Researcher: The starting design is a 72-residue minibinder against 2-deoxy-D-gluconate 3-dehydrogenase.

Starting design: QSALEEAARQARRQIEFIRRYLEDDDGDEIMINVGGNPFPVHDDDDDDDDDDPAYAQARRIARVVLEAIRRQ

Target: MVPRRRGKIINFCSLLTFQGGLTVPAYAAAKGALGQLTKALSNEWSSANVQVNGIVPGYIATDMNERLLADPVRLRQISERIPAGRWGAPRDFAGPAVFLASAASQYVCGELLVVDGGWMGR

In silico complex, binder last:
């Protein structure tokens, strides 16, 4: 018998949740804090059937990355280093979010799910 | 500075979501947070009574995620 009622919190984090980056120490600290918040809330509230998890995106082809996407040297450097062979798109994150929001993930608690085409695992 | 203030606001919003969930069966069940902004997923977003409930929920979640990421 599955629970009829469930609470789900899904936090989109950053590669900087795990990596310090360059030139953005306050942003990196804030993203690290979001990773810890995810785990802390999961620890406290999982027993009440509230799952708190995060998604850690890699490089996504969005308007925010427009300057990087328009630099052919940087674009090639990054694209060649992603094992999946491409940048992420918004649709790459729908499935992971559906999974983390659904009954299929009832035992997934405090997980930071990396969806980066293999970038961090190199 | 303002990134750290945003992190604190996210924490308060998530604690409030949990409090409402615990106190009320009608509270939001799913919260998706992107770029410091909460995107709640509503149970029934219109008059699609004939839809398969499992597909309808998955479609709502996917729509929220696509919109939220595009705003980044």
């Amino acid at each position: 018998m599955v629970p009829r009622r469930r609470g789900k919190i899904i936090n989109f984090c950053s590669l900087l949740t795990f990596q310090g980056g360059l030139t953005v120490p306050a942003y990196a600290a804030a993203k690290g804090a979001l990773g810890q918040l995810t785990k802390a809330l999961s620890n406290e509230w999982s027993s009440a059937n509230v799952q708190v998890n995060g998604i850690v995106p890699g490089y996504i082809a969005t308007d925010m990355n427009e300057r990087l996407l328009a630099d052919p040297v940087r674009l090639r450097q990054i694209s060649e280093r992603i094992p999946a062979g491409r940048w992420g798109a918004p649709r790459d994150f729908a499935g992971p979010a559906v999974f983390l929001a659904s009954a299929a993930s009832q035992y997934v608690c405090g997980e930071l799910l990396v969806v980066d085409g293999g970038w961090m695992g190199r | 500075q303002s990134a750290l203030e945003e992190a604190a606001r996210q924490a308060r919003r998530q604690i409030e979501f949990i409090r409402r969930y615990l106190e009320d069966d009608d509270g939001d069940e799913i919260m998706i947070n992107v770029g410091g902004n909460p995107f709640p997923v509503h149970d029934d977003d219109d008059d699609d009574d004939d839809d398969d409930p499992a597909y309808a929920q998955a479609r709502r979640i996917a729509r929220v995620v696509l919109e939220a990421i595009r705003r980044q």

How does the binder sit?

Modeller: Its first helix runs across target A30, L37, L41 and W45, and its strand pairs with the target strand from K8 to F12. Its second helix covers target P90, F93 and V98, while binder D25 forms a salt bridge with target R5. All structures and outcomes here are computed, not measured.

Researcher: Would you expect D43R, D51P and L66V in the binder to destabilise the complex?

Modeller: No, the complex is predicted to be stabilised, and all three carry forward. V66 rests on target P90 and R91 as leucine did, while loop positions 43 and 51 make no lasting contact before or after. Binder A3 now reaches target A26. Removing two aspartates may ease repulsion within the acidic loop, but no single change can take the credit.

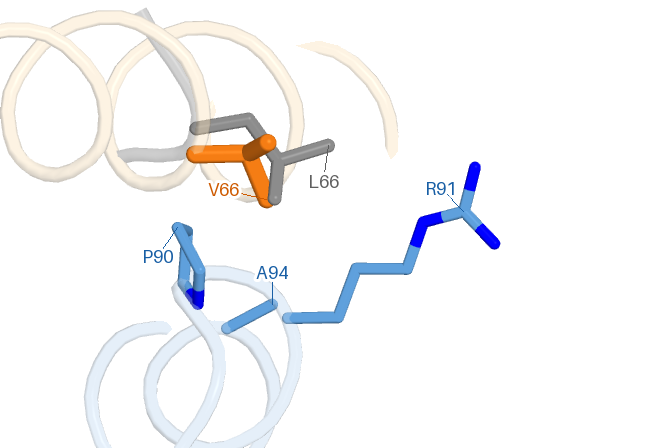
L66V beside target P90, R91 and A94, with the old side chain gray, the new one orange and target residues blue. Throughout, dashed lines are the polar contacts of just the one model drawn; the description keeps to bonds found in a majority of the models.

Researcher: Describe the binding consequence of adding L4M and D52I.

Modeller: Improvement, as predicted. Both carry forward into the best design so far. Neither position holds the target steadily before or after, so the effect may be indirect: binder A3 gains packing on target A29 and A30, and binder R43 hydrogen-bonds to the backbone of target R6.

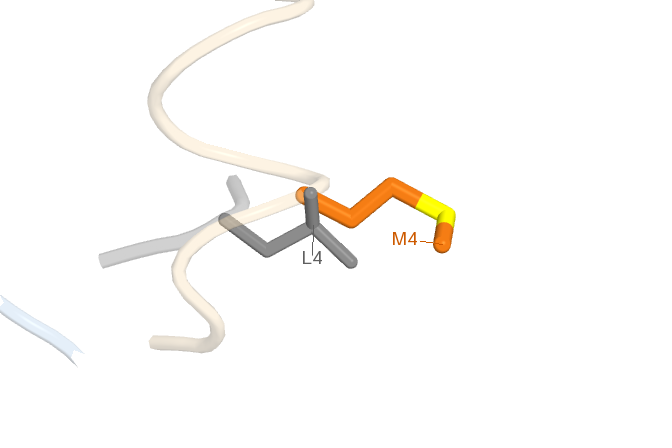
L4M, with no target residue near enough to draw.

Researcher: Is the Q10M, E29L mutant an improvement or a regression over the best design so far?

Modeller: A large predicted regression. M10 settles against target L34, which glutamine only grazed. L29 keeps the backbone pairing with target K8 but loses glutamate's packing and salt bridge with target R5, which may outweigh the hydrophobic gain.

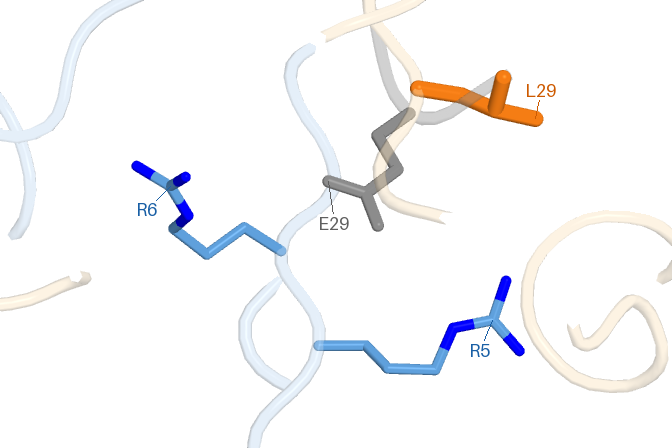
E29L beside target R5 and R6.

Researcher: Would D25I with D50E likely compromise the binder's hold?

Modeller: Yes, severely, in the prediction. I25 touches target R5 but cannot replace aspartate's salt bridge, and E50 loses a faint contact with target A103. The first helix also sheds packing on target A29, A30 and L37.

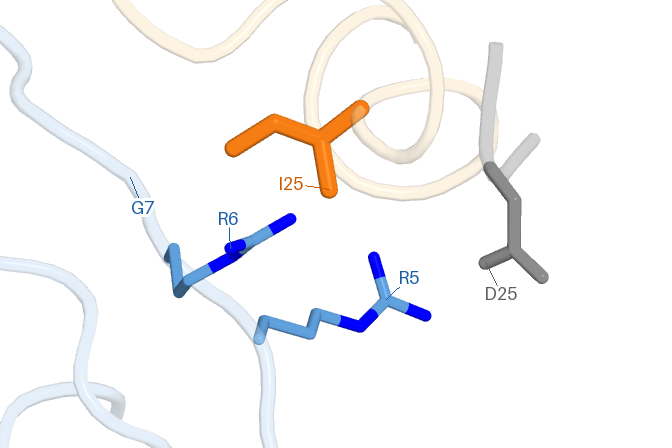
D25I near target R5, R6 and G7, with the old binder laid onto the new pose.

Researcher: Assess whether Q14N with M31D damages binding.

Modeller: It does; predicted binding suffers greatly. In the first helix, Q14 lies against target I9 and L41 and hydrogen-bonds to target N11. Asparagine, a carbon shorter, meets target L34 instead, suggesting that reach matters. D31 preserves the backbone pairing, although aspartate generally suits strands poorly.

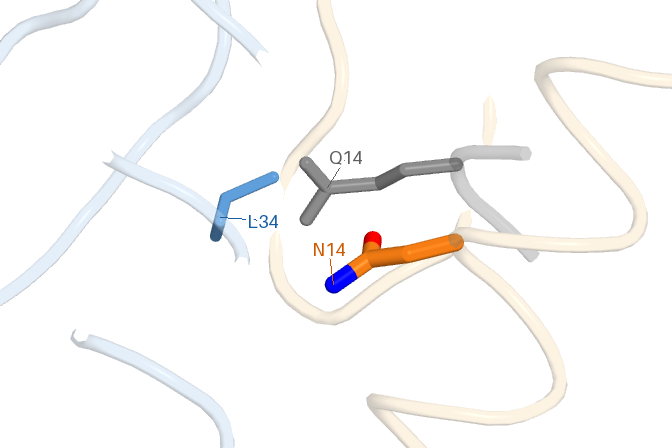
Q14N near target L34, with the old binder laid onto the new pose.

Researcher: Tag the R43F, I61P mutant as better, worse or tie.

Modeller: Worse, by a wide predicted margin. F43 gives up arginine's hydrogen bonds to the backbone of target R6 and A101. P61 trades target A97 and V98 for A101 and may distort the second helix. The salt bridges to target R5 also disappear.

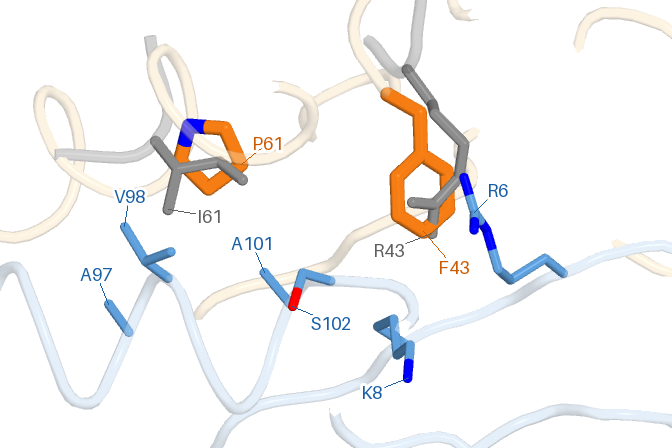
R43F and I61P among target R6, A97, V98 and A101.

Researcher: Would you expect Y21L, D25W and I32L to destabilise the complex?

Modeller: Yes, it is predicted to be greatly destabilised. The pose shifts, and L21 touches target I9 in place of tyrosine's hydrogen bonds to target R5, R6 and G7. W25 exchanges the salt bridge for packing on target G7, I9 and V50, while strand residue L32 keeps target I10 but loses F12.

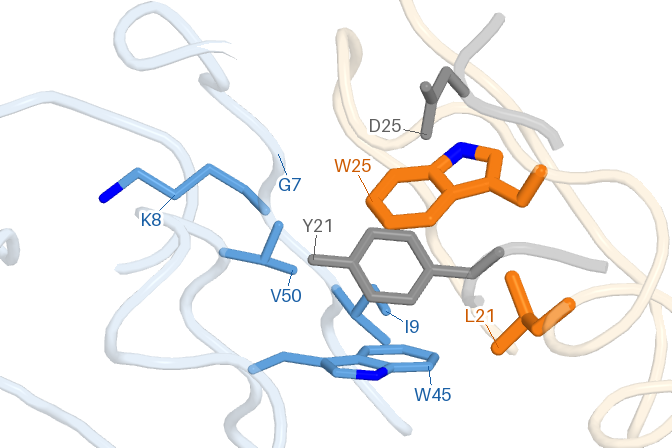
Y21L and D25W near target G7, I9 and V50, with the old binder laid onto the new pose.

Researcher: What do F17V, Y21F and I61Y do to binding?

Modeller: Decline, and a steep one is predicted. The smaller V17 no longer reaches target I9. F21 moves onto that residue and loses the bonds to the target backbone at R5, R6 and G7, perhaps partly for lack of a hydroxyl. Y61 keeps target V98 but swaps A97 for A101.

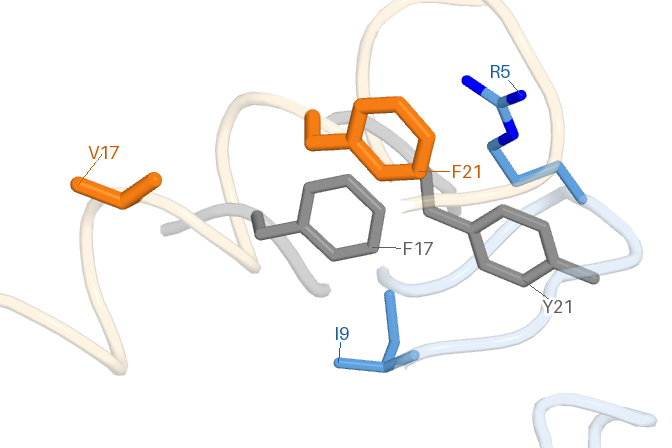
Y21F and F17V near target R5 and I9, with the old binder laid onto the new pose.

Researcher: Is the E29N, N33K, I69R mutant an improvement or a regression?

Modeller: A large predicted regression. The binder cannot be placed reliably, so its new contacts are unknown. Previously, E29 paired with target R5, N33 bonded to target N11, and I69 nestled among target F12, I60, P90 and F93. That hydrophobic patch would plausibly resist arginine's charge.

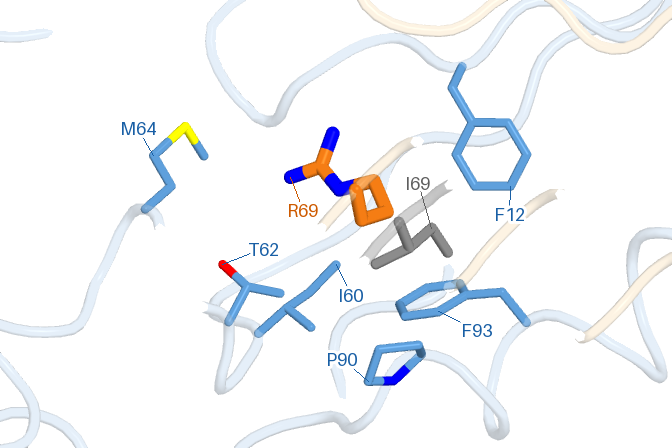
I69R with target F12, I60, P90 and F93.

Researcher: Would Q14T with R43W likely compromise the hold?

Modeller: Yes, the modelled hold is far weaker. T14 only brushes the target, losing glutamine's packing and its bond to target N11. W43 lies against target R6, A101 and S102 without arginine's hydrogen bonds, so added bulk seems not to repay the lost polar contacts.

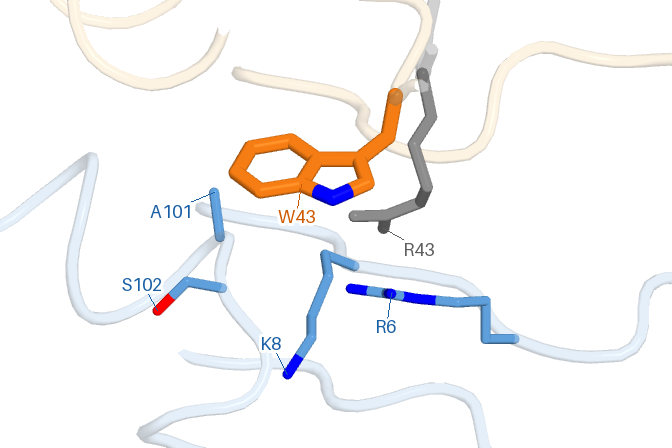
R43W beside target R6, A101 and S102.

Researcher: Assess whether Y21D, E29Q and D49Q damage binding.

Modeller: They do; predicted binding suffers. D21 only skims target G7 and V50, where tyrosine fitted closely. Q29 loses the salt bridge but still leans on target R5 and pairs with target K8. Loop position 49 stays at the fringe of the interface.

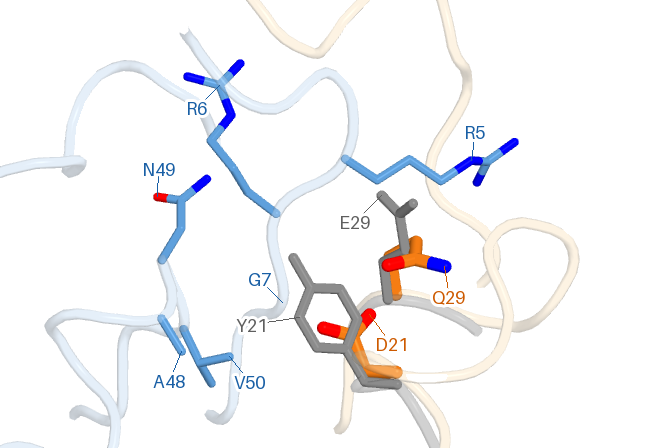
Y21D and E29Q near target R5, R6, G7 and V50.

Researcher: Better, worse or tie for A7T with F17Y?

Modeller: Worse, in the prediction. T7 adds a hydrogen bond to the backbone of target A30 and closer contact with target A33. Y17 retains target I9 and bonds to the backbone of target K8. However, binder A3 leaves target A26, A29 and A30, which may cost more than the new bonds supply.

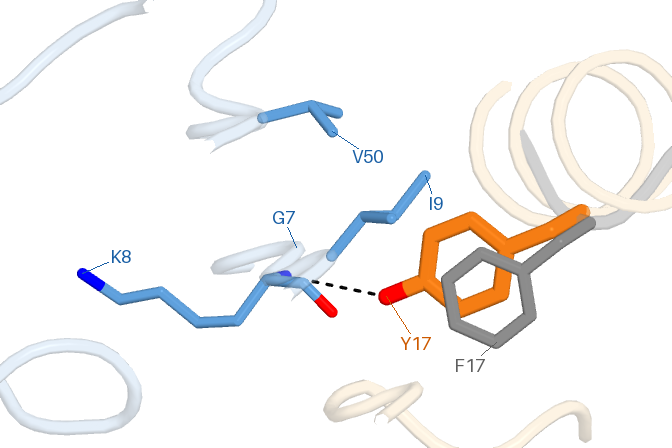
F17Y beside target G7, K8, I9 and V50.

Researcher: Would you expect A3I with A58V to destabilise the complex?

Modeller: Yes, strong destabilisation is predicted. I3 keeps target A26 and A29 but loses A30, and V58 meets target V98 as alanine did. Farther away, binder E29 lets go of target R5. Branched side chains may disturb the seating of the helices, though the local contacts explain little.

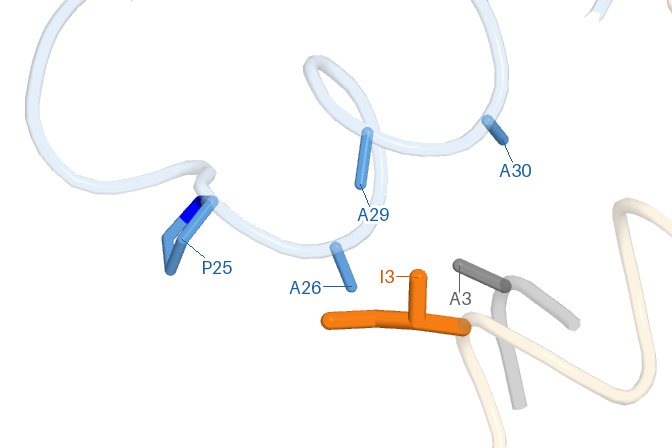
A3I beside target A26, A29 and A30.

Researcher: Give a verdict on the binding consequence of Q10M with I18V.

Modeller: Decline, as modelled. M10 again gains packing on target L34. In the same helix, V18 keeps target W45 but loses I9, suggesting that isoleucine's extra carbon helps it span the two.

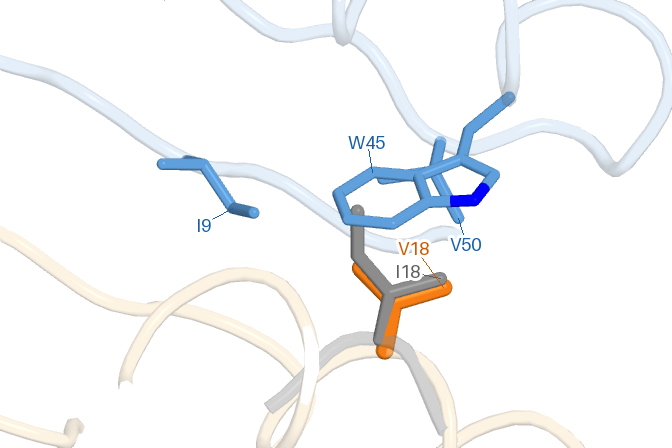
I18V near target I9, W45 and V50.

Researcher: Are I18V, L22R and D24Y together an improvement or a regression?

Modeller: A large predicted regression. V18 again loses target I9, and R22 abandons leucine's contact with target W45. Y24 keeps its backbone bond to target R5. Thinner hydrophobic cover at the end of the first helix is a plausible cause.

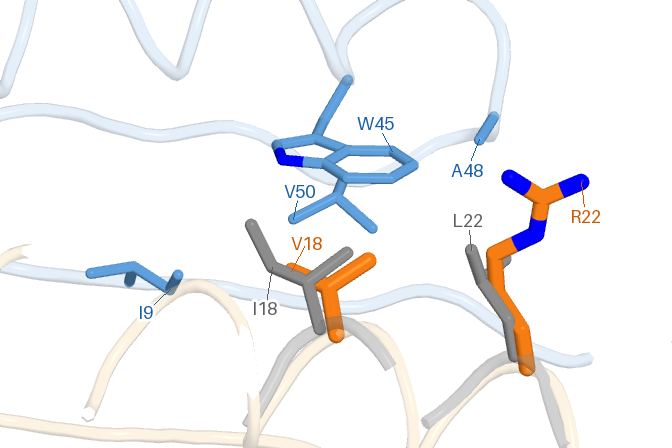
I18V and L22R near target I9, W45, A48 and V50.

Researcher: Would L22F, E29I and I61V likely compromise the hold?

Modeller: Yes, it is expected to weaken sharply. F22 and V61 retain their partners and add target A48 and A101, respectively. I29 gains backbone pairing with target R6 but forfeits the salt bridge to target R5, which again suggests that the charge matters.

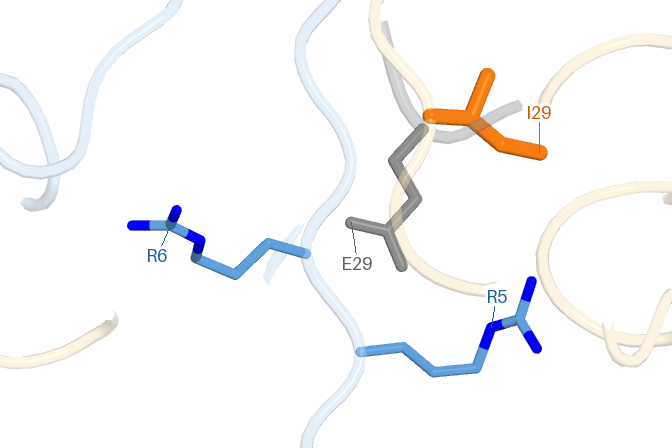
E29I beside target R5 and R6.

Researcher: Assess whether E6W, Q14R and V66I damage binding.

Modeller: They do; computed binding suffers badly. R14 loses glutamine's contacts and meets target L34, with its charge near target K31, where repulsion is likely. W6 picks up target A26, whereas glutamate only grazed target A30. I66 stays on target P90 and R91.

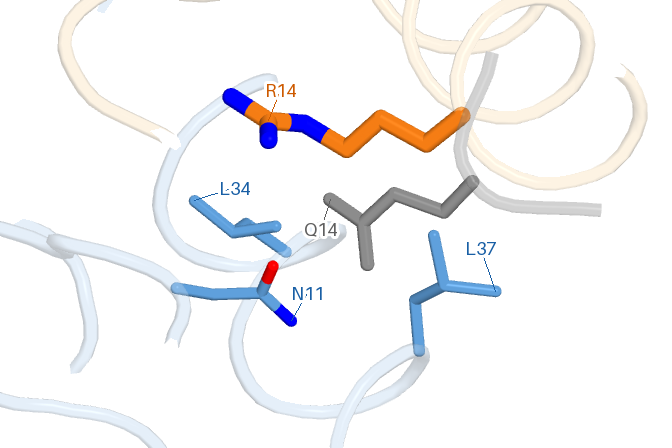
Q14R near target N11, L34 and L37, with the old binder laid onto the new pose.

Researcher: Tag the A3E, M31A mutant as better, worse or tie.

Modeller: Worse, and predicted to be far worse. E3 leaves target A26, A29 and A30, a nonpolar patch that offers a charge little. A31 maintains the strand pairing, but binder Q14 loses target I9 and N11, so the disturbance spreads beyond the changed positions.

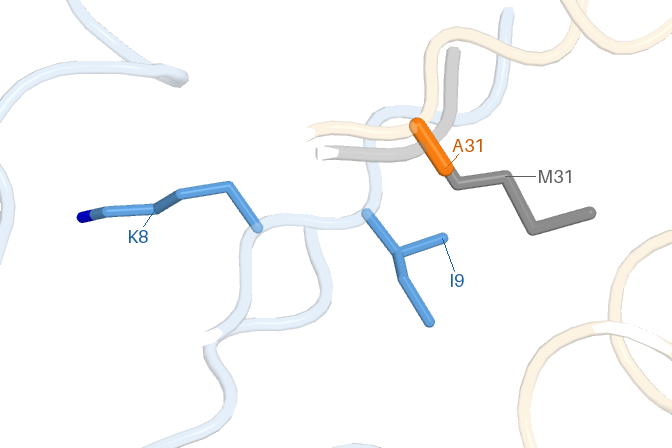
M31A beside target K8 and I9.

Researcher: Would you expect M31I, H42P and I61A to destabilise the complex?

Modeller: Yes, the predicted loss is large. I31 preserves the strand pairing, and loop position 42 has no lasting contact either way. A61 appears too short to cover target A97 and V98 as isoleucine did, and binder E29 also loses target R5.

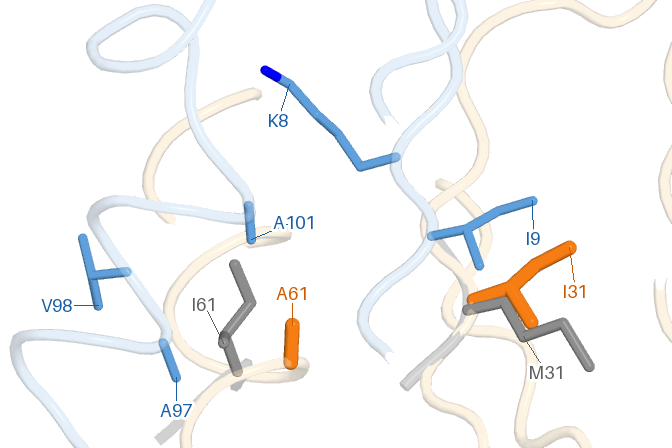
M31I and I61A with target K8, I9, A97, V98 and A101.

Researcher: Which design is best overall?

Modeller: The one carrying L4M, D43R, D51P, D52I and L66V, which is predicted to bind far better than the start.

Final design: QSAMEEAARQARRQIEFIRRYLEDDDGDEIMINVGGNPFPVHRDDDDDDDPIPAYAQARRIARVVVEAIRRQ

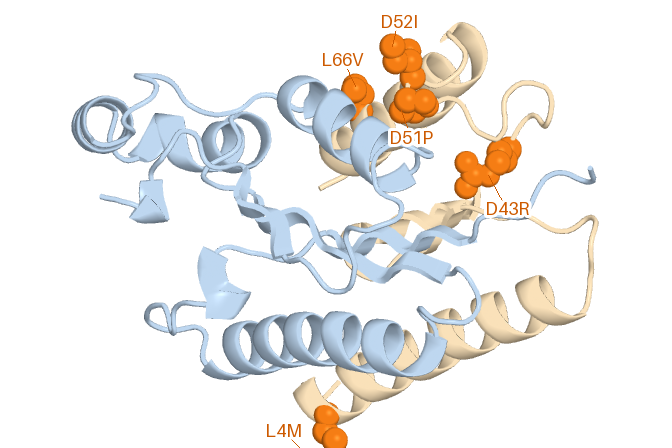
The whole final complex, with the target pale blue, the binder pale orange and side chains that differ from the start as orange spheres.

Researcher: What does this target want from a binder?

Modeller: The predictions favor a strand paired along target K8 to F12, flanked by closely fitting helices. In the first helix, that means small A3 against the target's alanines, Q14 reaching target N11, and hydrophobic F17, I18 and L22 over target I9 and W45. In the second, it means I61 on target A97 and V98, with V65 and I69 against target F12 and F93.

Around target R5 to G7, they favor polar partners: Y21 for packing and hydrogen bonds, acidic D25 and E29 for salt bridges, and R43 for bonding to the backbone.

They disfavor mutants that remove those acids, replace Q14 or Y21, shorten the hydrophobic residues at 17, 18 or 61, or put bulk or charge at position 3. The gains come from changes that leave the central contacts largely intact. Since every mutant combines changes, each position's preference remains an inference.